# Fitting a minibinder to YbeY

The surface this binder covers is a patchwork of strands, loops and helices, with oily and aromatic side chains set among charged ones. It belongs to the endoribonuclease YbeY from Streptococcus mutans serotype c, and the binder is a helical protein of 93 residues.

Target sequence: MYIEMIDETNQVSEEIKNQTLDILEFAAQKTGKEDKEMAVTFVTNERSHELNLKYRDTNRPTDVISLEYKPESSLSFDEEDLADDPDLAEVLTEFDAYIGELFISVDKAREQAQEYGHSFEREMGFLAVHGFLHINGYDHYTPQEEKEMFSLQEEILDAYGLKR

Starting binder: MTTLQEIIATLEKIKADNPGNADVLQEMIQDVRDMDNSEDFSRETLNGHGKKLMKILKALRREVPGADPNDVKAVKRLFIEAIRDMRIYLDNQ

A model of the two together, with the target as the first chain:
């Protein structure tokens, strides 16, 4: 899996960035997403607030924002367009590989780590996995969905020594 | 600033960092400016803009091999965002 990592805060250590990459690559293996791409952006609460309002119509910061890129929202090109530019099919394949973006608030992660008595590393790892599963269609709207999602989260975090 | 304006700003940075490729990058920048100045936002126009953005990304990789890979990836992300924002705009008309 290819992961673009952007730290807008300049507060995230290389150790945590590497942990995030490793955890998400493992999560991609467990979910069959090895050939996909995504972005992870570390943000402040102020930036999280802006993004949450823009994309979720929610006037407050949050810990992680997951934006799914759905294939059905992709551009539509017909066979004539593809025949006129054979390189276009290659570029479309790259666009179809892109599954979405995470925006992780470093400020919220620090607050939640302190509140719950977890390490900052544990909280950042949890938010990355949680957001990844949301991009990939896992959810917790029902008790069954919640159980499946948390079971997979626990498996991934346990593999990296980051259990609750 | 619109997402297309952010794309232009990133391409200007790549151009400044790669003066040997300035002519091809200026053509890309002008193509994105022409999209930003378009008053006709239909679903057909959106597909045309999407095709041109994808061709720009392909050309950027092939013709500007000295470009910072992180800047090229940022351009790809901004293209995806631009297409999504245009689609949202059209669906709300």
């Amino acid at each position: 899996m290819y992961i673009e990592m952007i730290d807008e805060t300049n507060q995230v250590s290389e150790e945590i960035k590497n942990q995030t990459l490793d955890i998400l690559e493992f999560a991609a293996q467990k979910t069959g997403k090895e050939d996909k791409e995504m972005a992870v952006t570390f943000v402040t609460n102020e930036r999280s607030h802006e993004l949450n309002l823009k994309y979720r119509d929610t006037n407050r910061p949050t810990d992680v924002i997951s934006l799914e890129y759905k294939p059905e929202s992709s551009l539509s090109f017909d066979e004539e367009d593809l025949a006129d530019d054979p390189d276009l099919a290659e570029v479309l394949t790259e666009f179809d590989a892109y599954i979405g973006e995470l925006f992780i608030s470093v400020d919220k992660a620090r607050e939640q780590a302190q509140e719950y008595g977890h390490s900052f590393e544990r909280e950042m790892g949890f938010l990355a996995v949680h957001g990844f599963l949301h991009i990939n269609g896992y959810d917790h709207y029902t008790p069954q969905e919640e159980k499946e999602m948390f079971s997979l989260q626990e498996e991934i975090l346990d593999a990296y020594g980051l259990k609750r | 600033m619109t997402t297309l304006q952010e794309i232009i700003a990133t391409l200007e940075k790549i151009k400044a960092d790669n003066p040997g490729n300035a002519d091809v990058l200026q053509e890309m920048i002008q193509d994105v400016r022409d999209m930003d100045n378009s008053e006709d936002f239909s679903r057909e126009t959106l597909n045309g803009h999407g095709k041109k953005l994808m061709k720009i990304l392909k050309a950027l990789r092939r013709e500007v091999p000295g470009a910072d890979p992180n800047d090229v990836k940022a351009v790809k992300r901004l293209f995806i965002e631009a297409i999504r924002d245009m689609r949202i705009y059209l669906d709300n008309q």

Every structure and outcome here is a model's prediction, plausible but untested by experiment.

Each mutant is built from, and compared with, the best design so far, called the reference. Mutations are always in the binder, and residues on YbeY are marked as the target's.

## Helices 3 and 4

Q: The starting binder has no reliable placement on YbeY, so the partners of K51 and K58, on helix 3, are unknown. Does it attach better after K51Y+K58R?

A: No, it is predicted to attach as poorly as before. The model still cannot place it, so there are no contacts to interpret.

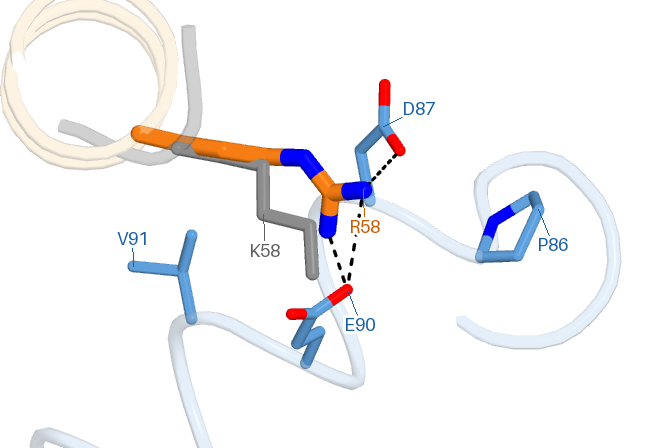
K58R near target P86, D87, E90 and V91, with the old side chain in gray, the new one in orange and target residues in blue. Dashes in these pictures mark polar contacts in a single prediction; some don't hold up in repeat predictions, and the text doesn't count them.

Q: On helix 4, I83 and R84 likewise have no known partners. Is I83F+R84W worse at binding than the reference?

A: No, the prediction is equally poor. Adding large aromatic side chains here leaves the binding mode unresolved.

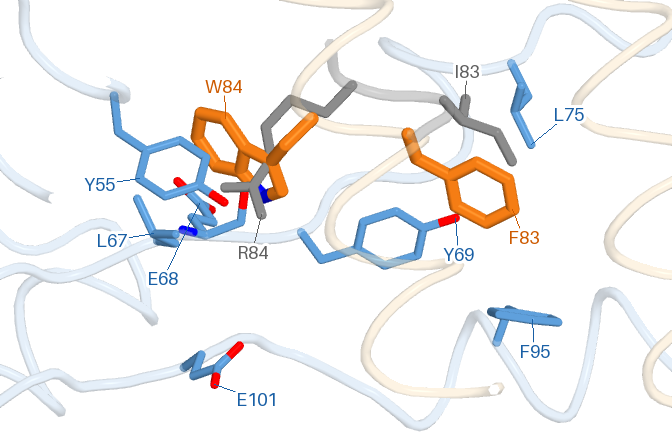
I83F+R84W with target Y55, L67, Y69, L75 and F95.

Q: True or false: K51R+K58A+I80Q, which changes both helices of the unplaced starting binder, would cost it some binding.

A: False; predicted binding improves greatly, and this mutant becomes the reference. R51 hydrogen-bonds to the backbone of target S74 and lies against target L75 and F77 in the same loop. A58 fits against target D87 and L88, while Q80 rests on target F95 and Y98. Arginine may secure the loop while the small alanine lets helix 3 approach, but no mutation can be credited alone.

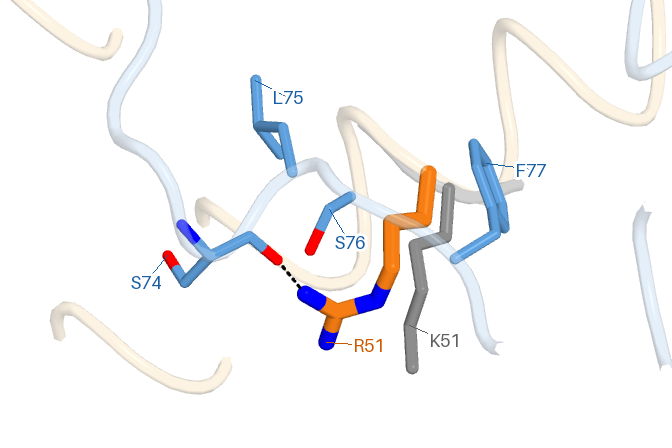
K51R beside target S74, L75, S76 and F77, with the old binder superimposed on the new pose.

## The target's loop and aromatic patch

Q: R51 holds the target loop at S74, L75 and F77, and Q80 covers target F95 and Y98. Does R51Y+Q80V improve binding?

A: No, it makes predicted binding much worse. Y51 meets target F77 and L88 and hydrogen-bonds to target D81, giving up arginine's hold on target S74 and L75. V80 keeps the aromatic partners and adds target Y69. The altered grip on the loop is a plausible cause, though valine may share the blame.

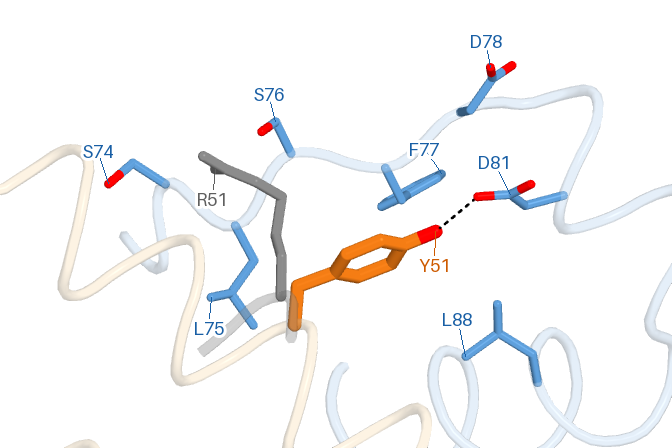
R51Y with target S74, L75, F77, D81 and L88.

Q: R61, on helix 3, forms a salt bridge with target E94, near Q80's seat on target F95 and Y98. Could R61Y+Q80F weaken the interaction?

A: Yes, it is expected to weaken it greatly. Y61 lies along target E90, V91 and E94, hydrogen-bonding to the last, and F80 touches target E94, F95 and Y98. Taking a positive partner from that glutamate and crowding it with rings may cost more than the packing repays.

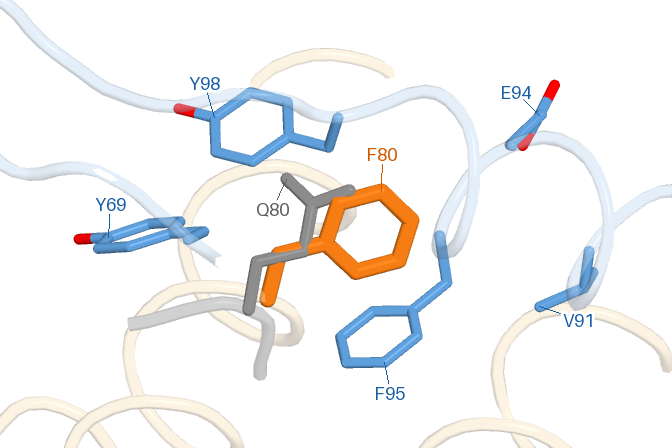
Q80F among target Y69, V91, E94, F95 and Y98.

## The polar rim and the target's strands

Q: N47, on helix 3, hydrogen-bonds to target E72 and S74 and touches target L75. K73, on helix 4, only grazes target Y2 and E4. Does binding go down after N47E+K73Q?

A: No, it stays about level in the model, and the reference is unchanged. E47 keeps target S74 and L75, and Q73 hydrogen-bonds to target E4, but binder positions 43 and 47 both lose target E72. The changes may cancel, or each may matter little.

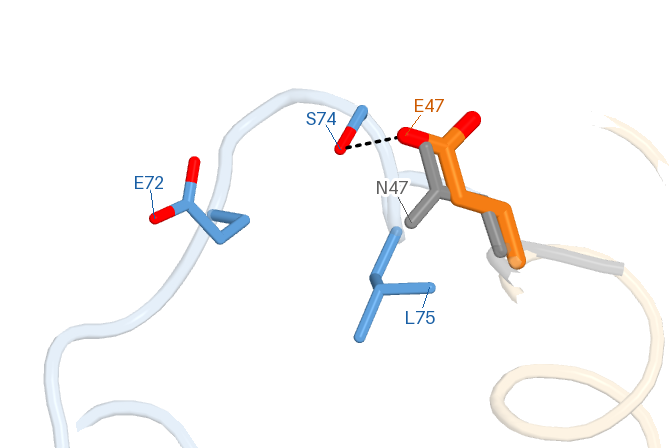
N47E beside target E72, S74 and L75.

Q: K73 hardly reaches target Y2 and E4, and E81, further along helix 4, just brushes target K54 and Y55. Does the binder attach better after K73Q+E81R?

A: Yes, it is predicted to attach better, and both mutations enter the reference. Q73 again hydrogen-bonds to target E4. R81 forms a salt bridge with target E101 and leans on target F103, despite the like charge of target R47 nearby. Helix 1 joins in, with binder T3 bonding to target K54 and binder E6 pairing with target R47. Since the previous mutant also carries K73Q, the charge reversal is the likelier source of the gain, unless N47E masks a benefit there.

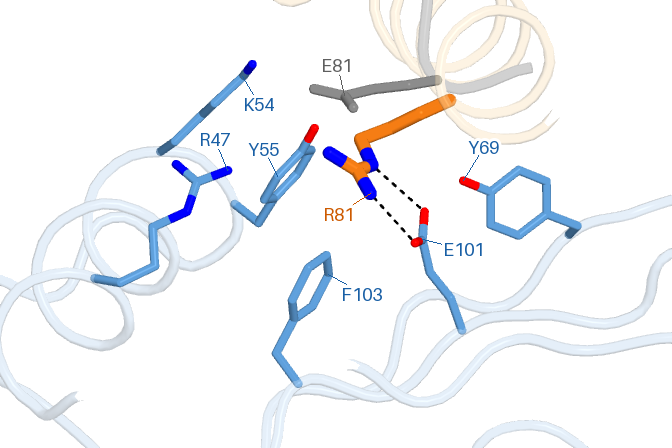
E81R with target R47, K54, Y55, E101 and F103.

## Position 80 and the surrounding charges

Q: R62, on helix 3, forms salt bridges with target D85 and D87, while Q80 sits on target F95 and Y98. Is R62K+Q80N worse at binding than the reference?

A: Yes, it is modelled as worse. N80 keeps its aromatic neighbours and adds target Y69, but K62 loses the salt bridges and only skims target D87. Lysine preserves the charge, yet may lack the reach and broad head that let arginine span both aspartates.

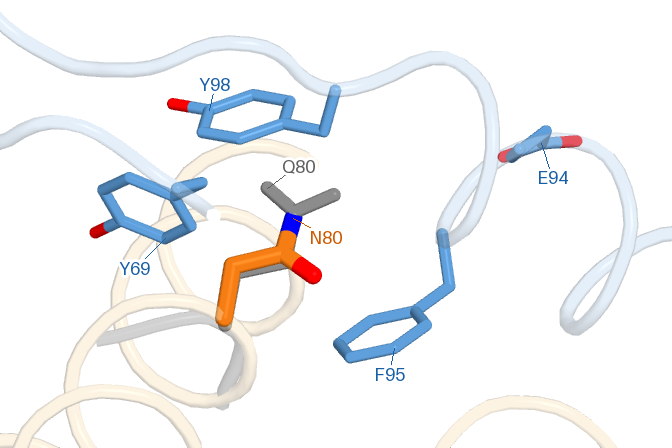
Q80N against target Y69, E94, F95 and Y98.

Q: In this reference N47 touches target L75, and Q80 touches target F95 and Y98. True or false: N47E+Q80P would cost some binding.

A: True, and the predicted loss is large. E47 still meets target L75 and P80 meets target Y69, F95 and Y98, so these contacts explain little. Proline is the natural suspect, because it cannot donate a backbone hydrogen bond and may distort helix 4.

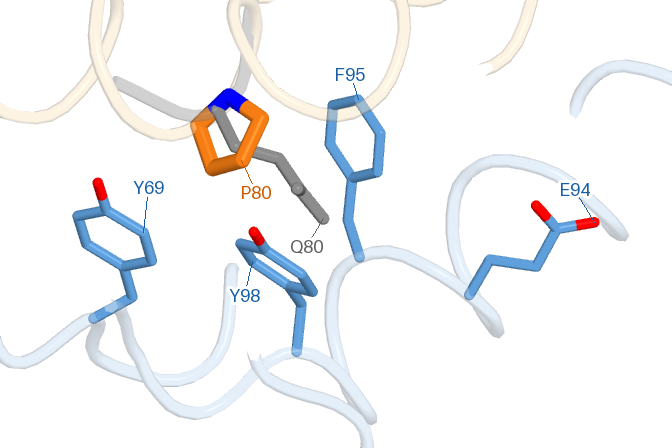
Q80P with target Y69, E94, F95 and Y98.

Q: R62 pairs with target D85 and D87, Q80 covers target F95 and Y98, and R81 engages target E101 and F103. Does R62K+Q80R+R81E improve binding?

A: No, computed binding is far worse. R80 gains salt bridges to target E4 and E37, but K62 and E81 are left almost without partners, and helix 1 loses its bonds to target R47 and K54. The new charge pairs apparently cannot replace those given up.

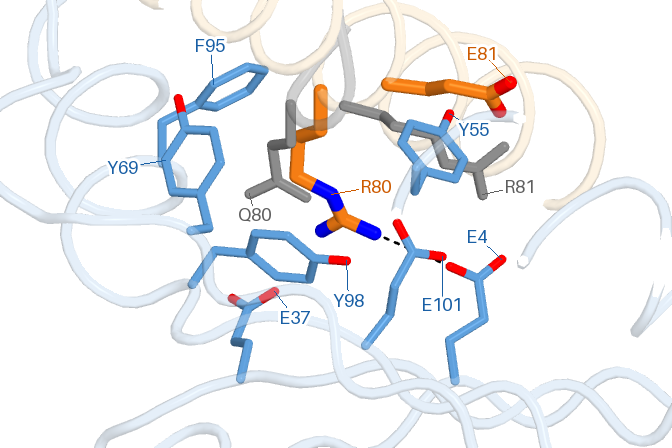
Q80R+R81E with target E4, E37, Y55, F95, Y98 and E101.

Q: K55, on helix 3, lies across target F77 and L88 and pairs with target D81, while Q80 rests on target F95 and Y98. Could K55L+Q80P weaken the interaction?

A: Yes, the model expects a much weaker one. L55 retains the packing but cannot form the salt bridge, and P80 again touches target Y69, F95 and Y98. A second large drop with proline supports the idea of a strained helix, although neither mutant tests it alone.

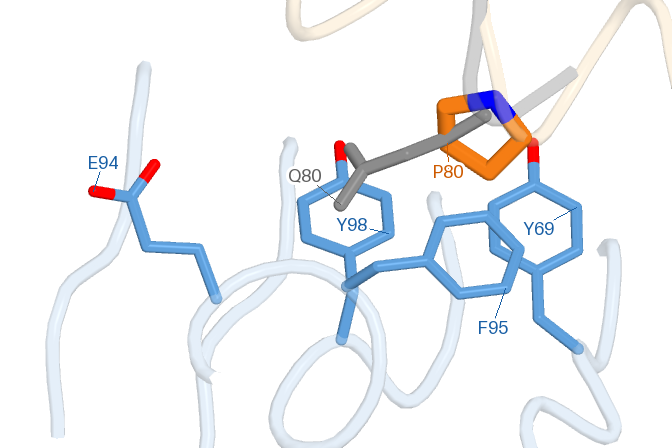
Q80P facing target Y69, E94, F95 and Y98.

Q: Q80 contacts target F95 and Y98. One turn along, R84 touches target L67 and Y69 and hydrogen-bonds to the backbone of target E68. Does binding fall after Q80I+R84I?

A: No, predicted binding rises slightly, making this the reference. I80 covers target Y69, F95 and Y98, and I84 also meets target Y69. Hydrocarbon against these rings may just outweigh the lost hydrogen bond. Position 80 is now back to its starting residue, so glutamine is not essential for a well-defined complex.

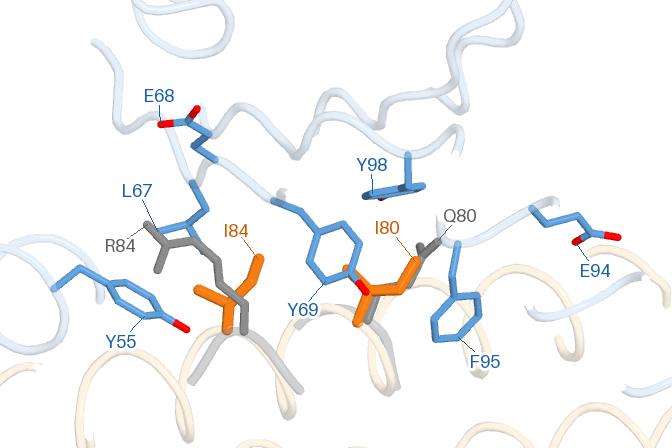
Q80I+R84I with target L67, E68, Y69, F95 and Y98.

## Helix 1 and the hydrophobic centre

Q: M1, at the binder's tip, grazes target E50, and T3 hydrogen-bonds to target K54. M54, on helix 3, nestles among target L75, F77, V91, L92 and F95. Does the binder attach better after M1Y+T3N+M54Y?

A: No, it is predicted to attach far less well. Y1 finds no lasting partner, and N3 scarcely reaches target K54. Y54 hydrogen-bonds to target Y69 and keeps most of the pocket, but loses target L75. A rigid ring may fit here less well than flexible methionine, though the loosened helix 1 could also matter.

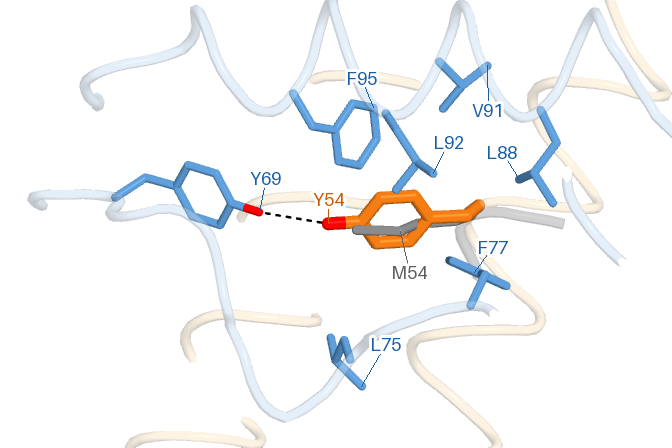
M54Y among target Y69, L75, F77, V91, L92 and F95.

Q: T3 bonds to target K54, and R51 holds target S74, L75 and F77. Is T3M+R51Y worse at binding than the reference?

A: Yes, far worse by prediction. M3 has no stable contact, and binder E6 loses target R47. Y51 again trades target S74 and L75 for target L88, while binder K55 loses its packing there. Both placed mutants carrying R51Y fare badly, which suggests that arginine suits this loop better.

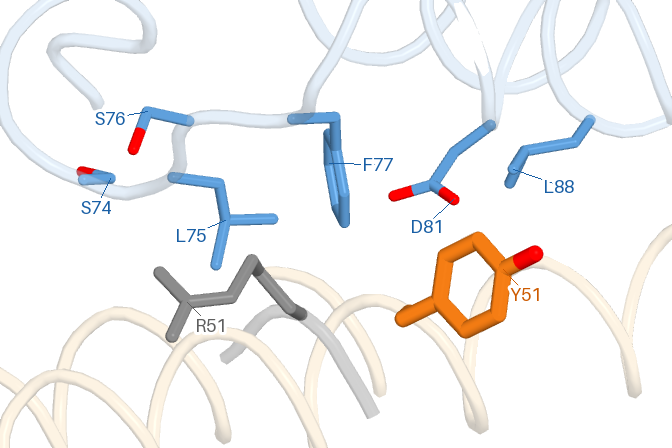
R51Y beside target S74, L75, F77, D81 and L88.

Q: M54 fills the pocket of target L75, F77, V91, L92 and F95, and I80 covers target Y69, F95 and Y98. True or false: M54R+I80V would cost some binding.

A: True, modelled binding drops. R54 hydrogen-bonds to target Y69 and reaches target S73, but leaves target L75 and V91. V80 keeps the same partners with a smaller side chain. A charge in an oily pocket is a likely penalty, and thinner packing at position 80 may add to it.

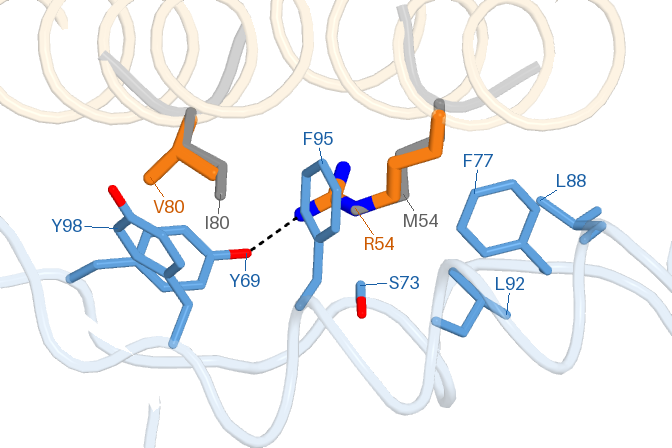
M54R+I80V with target Y69, S73, F77, L92, F95 and Y98.

Q: R62 bridges target D85 and D87, and I80 lies on target Y69, F95 and Y98. Does R62V+I80L improve binding?

A: No, it makes predicted binding slightly worse. L80 touches the same rings, while V62 merely rests against target D87. The lost salt bridges may explain the dip. Its small size hints that the bigger losses in the R62K mutants owe much to their other mutations.

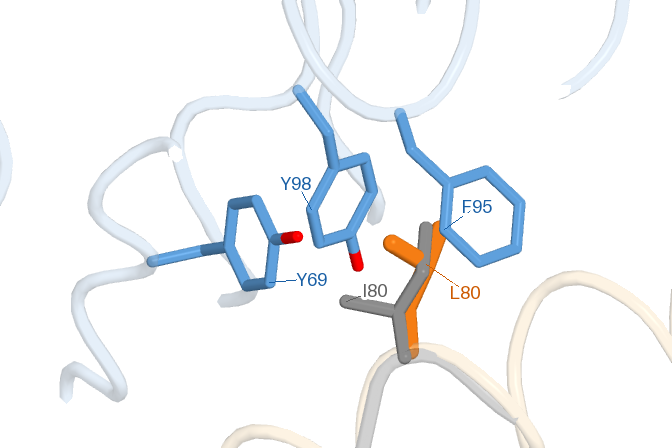
I80L against target Y69, F95 and Y98.

## The whole interface

The best design is the Q80I+R84I mutant, which differs from the start by K51R+K58A+K73Q+E81R+R84I. It is predicted to bind far better than the start, with a confidently modelled interface.

Final binder: MTTLQEIIATLEKIKADNPGNADVLQEMIQDVRDMDNSEDFSRETLNGHGRKLMKILAALRREVPGADPNDVQAVKRLFIRAIIDMRIYLDNQ

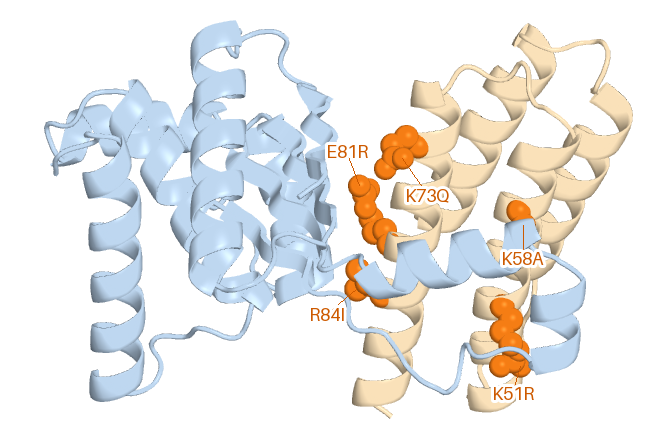
The final complex, with the target in pale blue, the binder in pale orange and side chains that differ from the start as orange spheres.

The predictions favor a hydrophobic centre built from helices 3 and 4. Flexible M54 occupies the target's oily pocket, small A58 sits against target D87 and L88, and I80, I83 and I84 gather around target Y69. Glutamine also serves at position 80, and leucine seems tolerable.

Around that centre, they favor long polar side chains with matching partners: R51 at the backbone of target S74, R61 at target E94, R62 at target D85 and D87, Q73 near target E4 and E37, and R81 at target E101. On helix 1, T3 and E6 complement the target's positive K54 and R47.

They disfavor proline in helix 4, tyrosine in place of R51 or R61, and tyrosine or arginine in place of M54. Every mutant changes several residues, so these preferences are inferences, but together they point to a binder that keeps its helices intact, meets the target's rings with aliphatic side chains and answers its acidic rim with arginine.